An exposed β-strand poses a chemical problem: its backbone is already hydrogen-bonded to water, and a binder must replace those bonds while accommodating the oily and charged side chains nearby. Our strand belonged to a molybdenum cofactor oxidoreductase dimerisation domain-containing protein from Coriobacteriia.

Here was the target: MIGTVLGMVGKEVILKGYAQDFDSAIDSMQFSSDLGQTWTEYPVNHVDEDSNVNWEYSFVPEQVGRYEILIRAVDRNGAVTPEPAHAYVDVREDVEL

And here was the starting 83-residue minibinder: QKKLKLIFIFIYVNKNGDLTVNFIYEGEDLTKEEEKEIDEFFKEMVEEIVLRYEELREKKGGEVTDEEMKELMEDVIKEFLNR

The two are predicted to dock like this:
Amino acid sequence: MIGTVLGMVGKEVILKGYAQDFDSAIDSMQFSSDLGQTWTEYPVNHVDEDSNVNWEYSFVPEQVGRYEILIRAVDRNGAVTPEPAHAYVDVREDVEL
Amino acid sequence: QKKLKLIFIFIYVNKNGDLTVNFIYEGEDLTKEEEKEIDEFFKEMVEEIVLRYEELREKKGGEVTDEEMKELMEDVIKEFLNR
Repeated sequence: MIGTVLGMVGKEVILKGYAQDFDSAIDSMQFSSDLGQTWTEYPVNHVDEDSNVNWEYSFVPEQVGRYEILIRAVDRNGAVTPEPAHAYVDVREDVEL
Repeated sequence: QKKLKLIFIFIYVNKNGDLTVNFIYEGEDLTKEEEKEIDEFFKEMVEEIVLRYEELREKKGGEVTDEEMKELMEDVIKEFLNR
């Protein structure tokens, strides 16, 4: 189970992490805040030949509630993670980030 | 291990500076025993990441920067995957 990130309405929520594809270099990271209906793609700048990635995704929530962010990697051959990772963000009006 | 295809590691530092690390992995044709072994391996790796984070935070007496966290995680991950 992934721990829940806390957010505040109108304030940027930042998710951070690491990813490694053991077969092929990761070419980009993809994120969805609508349960996989649309995906935002962040290209990875390959300064390091070891194919690991420190990734970051941010968004500004406009409503309170629980958000489910889907996260997947796209390798150099265009193959995507078959089952995306899930991050949960609890957005409230009056919490300190 | 050749059956492992991908790992995601998620980090979150709360307002008090507490680090939470989670992982998700994907593999090909993993048995339940293999999944248990992989879980245990990555739990040990995560424990080392948390340990080094807390040591660094205590040593400098302040916030661990994004670059420091990146370097720490890369060091631990490389050490564990090269075993």

Every structure and effect here was computed by a predictive model, not measured. Each step was compared with the best design so far, the working design. Residues are the binder's unless I assign them to the target.

## Step 1: Ile11

We began with tyrosine in place of Ile11, a first-strand residue that touched target Lys16 and paired with its backbone. The complex was predicted to form more readily, so the change stayed. Tyrosine kept those contacts and reached target Gly17, which may have helped, although that contact later came and went.

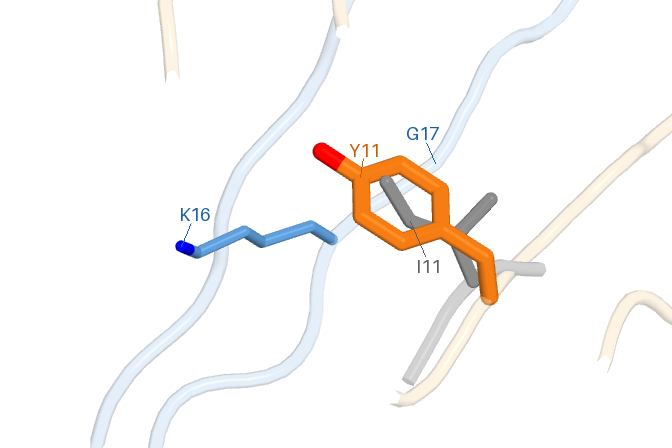
Tyrosine (orange) in place of Ile11 (gray), with target Lys16 and Gly17 (blue). Dashes in these pictures mark polar contacts in a single prediction; the text follows the consensus of the predictions, so the two can differ.

## Step 2: Leu4

Next came isoleucine in place of Leu4, a loop residue resting against target Phe22. This seemed inconsequential for predicted binding, and leucine stayed. Isoleucine met the same ring, which presumably suited either isomer.

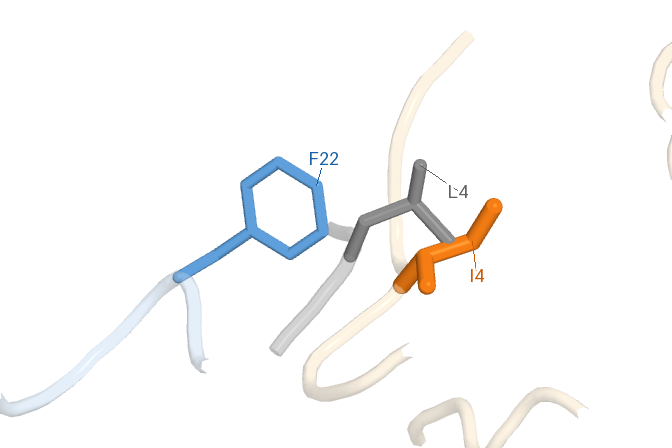
Isoleucine in place of Leu4, with target Phe22.

## Step 3: Phe10 and Glu28

This step put tryptophan in place of first-strand Phe10, which touched target Trp55, and tyrosine in place of Glu28, a loop residue without a lasting partner. Incorporating both boosted predicted affinity, and both were kept. The larger indole added target Ile2, Ala85, His86 and Ala87, while tyrosine hydrogen-bonded to target Asp23. Either could explain the gain.

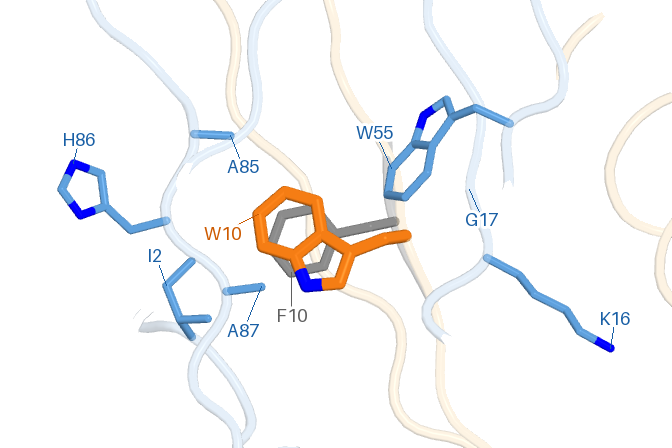
Tryptophan in place of Phe10, with target Ile2, Trp55 and Ala85 through Ala87.

## Step 4: Ile24

On the second strand came histidine in place of Ile24, which lay against target Ala85. The complex was expected to form more readily, and histidine joined the working design. It kept that contact and hydrogen-bonded to the backbone of target Glu83, probably helping by satisfying a polar group that a hydrocarbon could not.

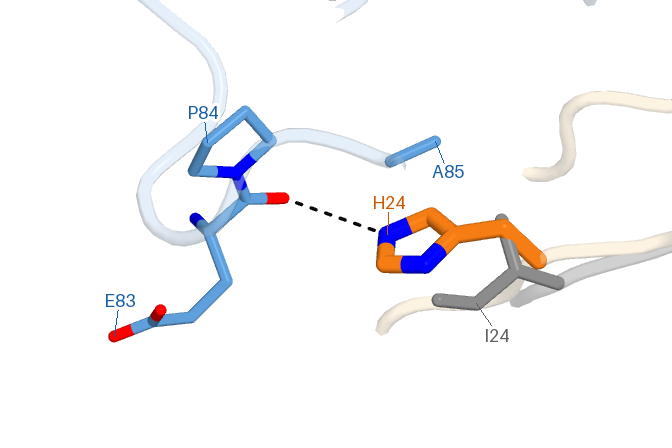
Histidine in place of Ile24, with target Glu83, Pro84 and Ala85.

## Step 5: Phe8 and Trp10

Here we had isoleucine in place of first-strand Phe8, nestled among target Ala19, Met29, Ile71, Arg72, Ala73 and Ala85, and phenylalanine in place of Trp10, which spanned the patch around target Trp55. The pair seemed inconsequential for modelled binding and was dropped. Both smaller residues touched less, but Ile9, Tyr11 and His24 gained contacts, perhaps compensating.

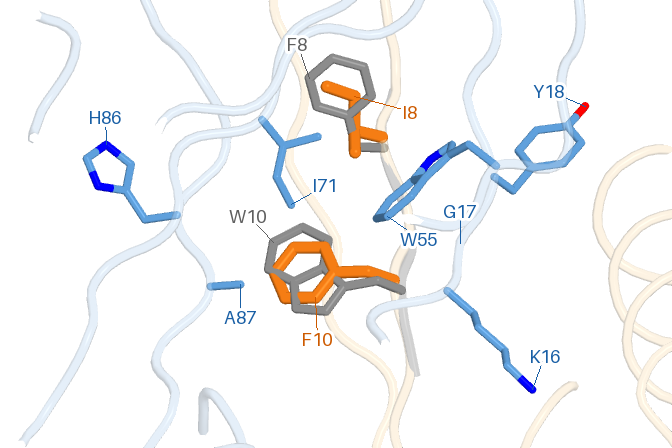
Isoleucine in place of Phe8 and phenylalanine in place of Trp10, with target Trp55, Ile71 and Ala87.

## Step 6: Leu4 and Leu81

Target Phe22 touched both residues changed next: phenylalanine went in place of Leu4, and valine in place of second-helix Leu81. Incorporating them did not appreciably alter predicted affinity, so neither stayed. Both still reached that ring, suggesting some latitude in size.

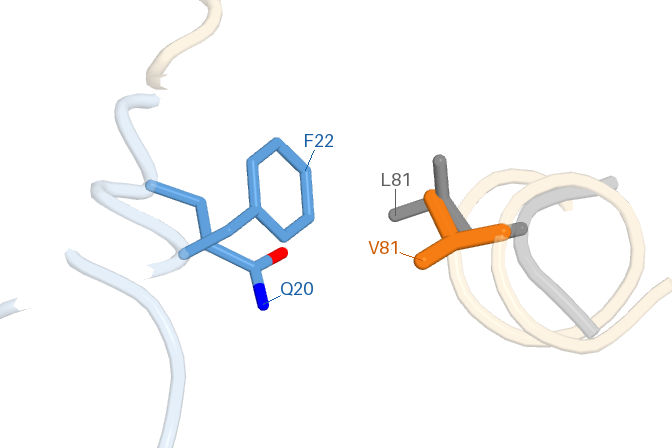
Valine in place of Leu81, with target Gln20 and Phe22.

## Step 7: Phe8 and Glu74

Then came tryptophan in place of Phe8, in the pocket by target Met29, and glutamine in place of second-helix Glu74, which hydrogen-bonded to target Asn54. The complex was predicted to form far less readily, and both were discarded. Each retained the old partners, but Trp10 lost target Ile71 and His24 lost its hydrogen bond. The bulky indole may have displaced its neighbours, though it was never tested alone.

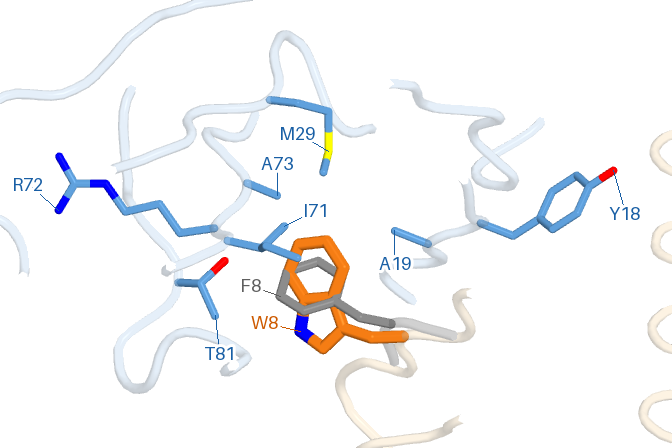
Tryptophan in place of Phe8, with target Ala19, Met29 and Ile71 through Ala73.

## Step 8: Ile7

This step put leucine in place of Ile7, a first-strand residue touching target Tyr18, Gln20 and Phe22. It appeared inconsequential for computed binding, and isoleucine remained. Leucine's side chain met only target Phe22, but the backbone bond to target Gln20 survived and perhaps mattered more.

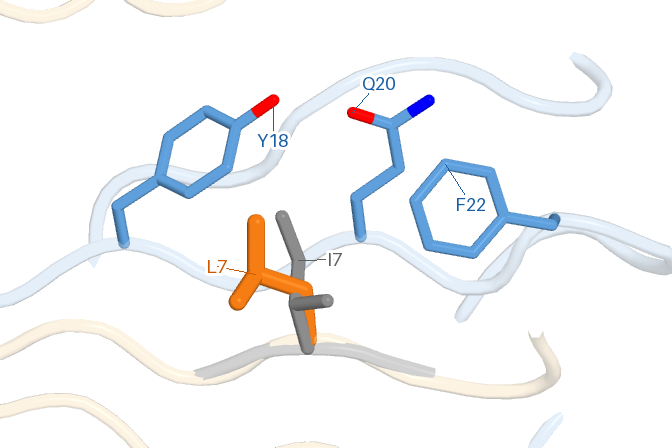
Leucine in place of Ile7, with target Tyr18, Gln20 and Phe22.

## Step 9: Trp10 and Lys15

Phenylalanine returned in place of Trp10, beside target Trp55, now with arginine in place of Lys15, a loop residue salt-bridged to target Glu96. Incorporating these reduced predicted affinity, and neither was kept. Phenylalanine held only target Trp55 and Ala87, while arginine traded the bridge for contact with target Met8. Either loss could have mattered, though phenylalanine had been tolerated in step 5.

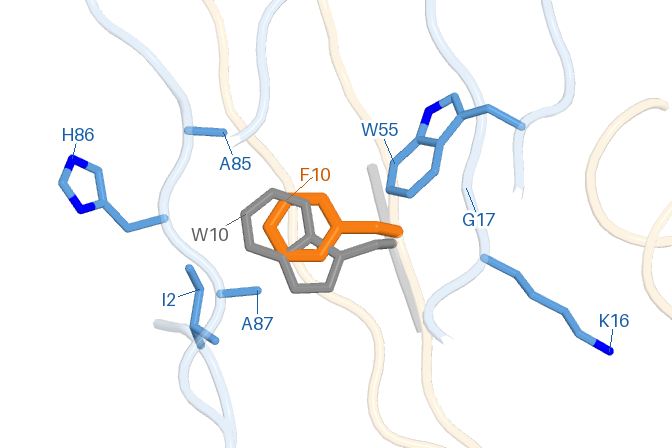
Phenylalanine in place of Trp10, with target Trp55 and Ala85 through Ala87.

## Step 10: Leu6 and Lys70

Next were arginine in place of first-strand Leu6, which touched target Asp21 and Thr81, and glutamate in place of second-helix Lys70, against target Asn54. The modelled complex formed about as readily, so the working design stood. Glutamate kept its contact, and arginine gained hydrogen bonds plus salt bridges to target Asp21 and Asp75. The cost of stripping water from charges, or packing lost elsewhere, may have cancelled the benefit.

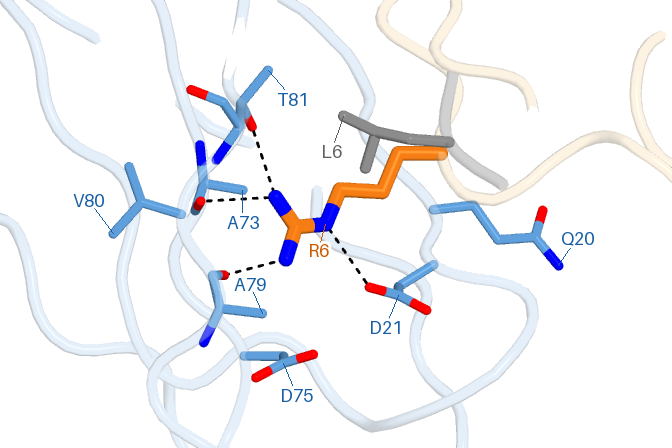
Arginine in place of Leu6, with target Asp21, Asp75 and Thr81.

## Step 11: Glu26 and Glu47

We then had asparagine in place of second-strand Glu26, against target Thr81 and Glu83, and methionine in place of first-helix Glu47, which had no regular target partner. The pair seemed favorable to predicted binding and was carried forward. Asparagine hydrogen-bonded to the backbone of target Glu83, and His24 gained a bond to that of target Pro84. Removing an acid beside an acid plausibly helped, though methionine, still without a partner, may have contributed indirectly.

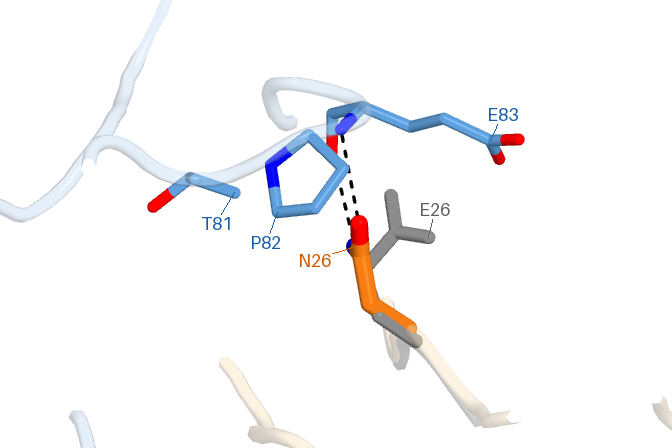
Asparagine in place of Glu26, with target Thr81, Pro82 and Glu83.

## Step 12: His24

Valine went in place of His24, which bonded to the backbone of target Glu83 and Pro84. Incorporating it reduced expected affinity, so histidine stayed. Valine touched only target Ala85, as isoleucine had, again suggesting that the hydrogen bonds mattered.

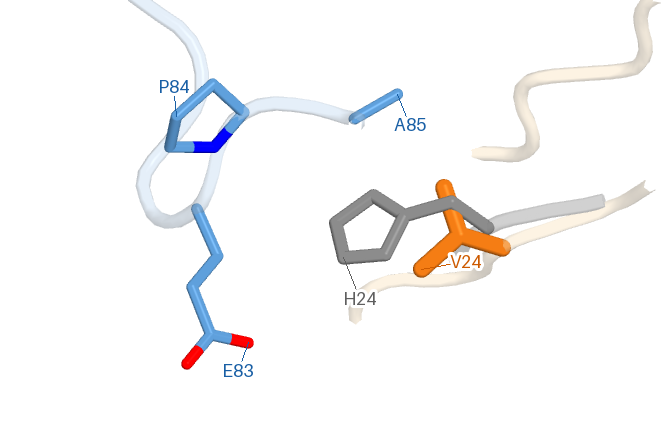
Valine in place of His24, with target Glu83, Pro84 and Ala85.

## Step 13: Leu4 and Lys5

This step combined phenylalanine in place of Leu4, against target Phe22, with glutamate in place of first-strand Lys5, salt-bridged to target Asp21 and Asp75. The complex was predicted to form less readily, and both were dropped. Phenylalanine kept its contact, but glutamate lost the bridges and sat near target Asp23. Repulsion seemed the likelier cause, since this phenylalanine had been tolerated before.

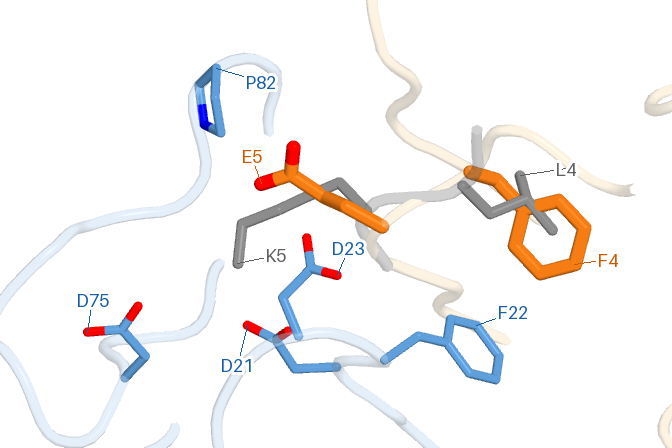
Glutamate in place of Lys5 and phenylalanine in place of Leu4, with target Asp21, Phe22, Asp23 and Asp75.

## Step 14: Lys5 and Glu74

Then came leucine in place of the same salt-bridging Lys5, and histidine in place of Glu74, the partner of target Asn54. Together they seemed inconsequential for predicted binding and were not adopted. Leucine lost the bridges but kept the backbone bond to target Phe22, and histidine merely grazed target Asn52. Avoiding negative charge at position 5 apparently mattered more than keeping positive charge.

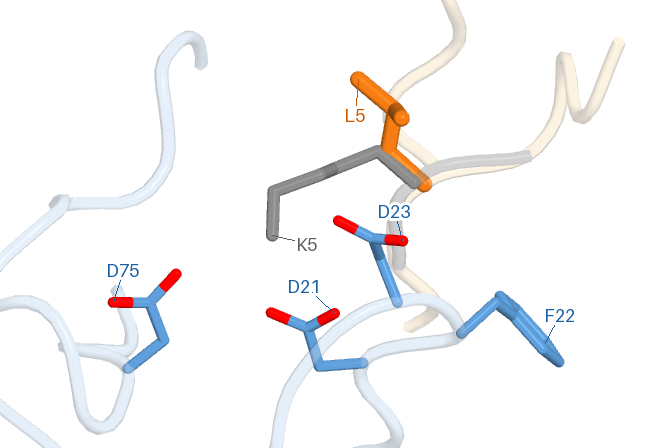
Leucine in place of Lys5, with target Asp21, Phe22, Asp23 and Asp75.

## Step 15: His24 and Asp66

Here methionine went in place of His24, bonded to target Glu83 and Pro84, and alanine in place of second-helix Asp66, salt-bridged to target Lys16. Incorporating both reduced computed affinity, and neither stayed. Methionine lay along target Glu83 through Ala85 without hydrogen bonding, and alanine scarcely reached the lysine. Either lost polar interaction could have been responsible.

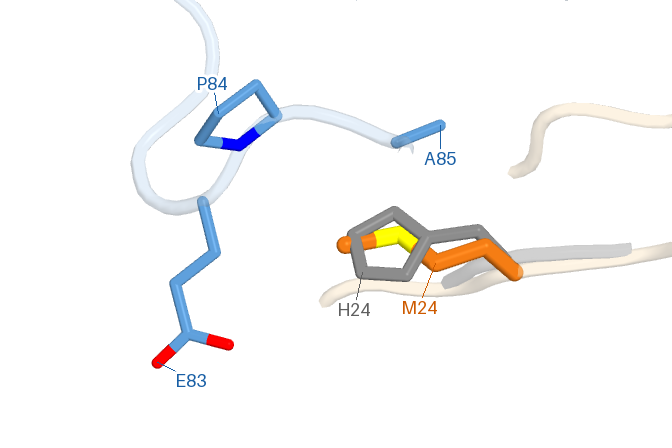
Methionine in place of His24, with target Glu83, Pro84 and Ala85.

## Step 16: Leu6 and Tyr11

Alanine went in place of Leu6, against target Thr81, and lysine in place of Tyr11, against target Lys16. The complex was expected to form about as readily, leaving the working design unchanged. Both positions shed packing, though the backbone bond at 11 held. The contacts did not explain why tyrosine was now dispensable.

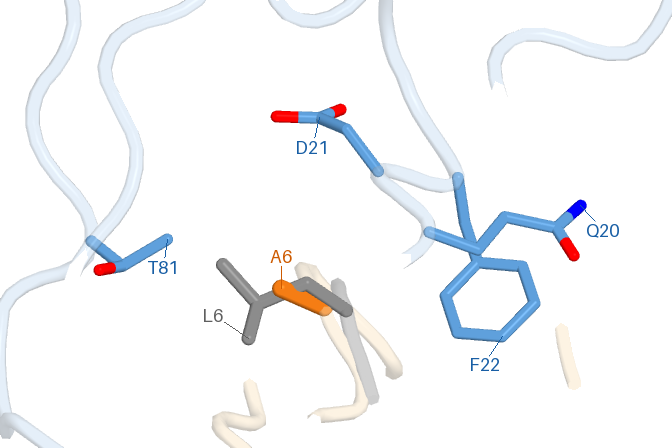
Alanine in place of Leu6, with target Gln20, Asp21, Phe22 and Thr81.

## The design and its target

The best design emerged from step 11, carrying Trp10, Tyr11, His24, Asn26, Tyr28 and Met47. It was predicted to bind far better than the start, through a confidently modelled interface.

Its sequence was: QKKLKLIFIWYYVNKNGDLTVNFHYNGYDLTKEEEKEIDEFFKEMVMEIVLRYEELREKKGGEVTDEEMKELMEDVIKEFLNR

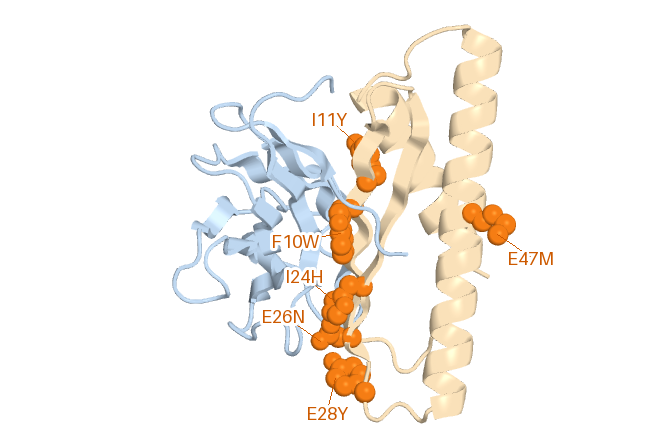
The final complex, with the target pale blue, the binder pale orange and the changed side chains as orange spheres.

So what did this target want? The predictions favored a strand pairing through positions 5, 7, 9 and 11 with the backbone of target Phe22, Gln20, Tyr18 and Lys16. They favored nonpolar side chains at 8 and 10, phenylalanine and tryptophan in the best design, and allowed varied hydrophobes around target Phe22. The clearest preference was for hydrogen-bonding histidine at 24. Tyrosine beat isoleucine at 11 without proving essential, while Trp10, Asn26 and Tyr28 gained only within paired changes.

The predictions argued against valine at 24 and, less certainly because those changes came in pairs, against methionine there, tryptophan at 8, an acid at 5, and giving up the salt bridge from Asp66 to target Lys16.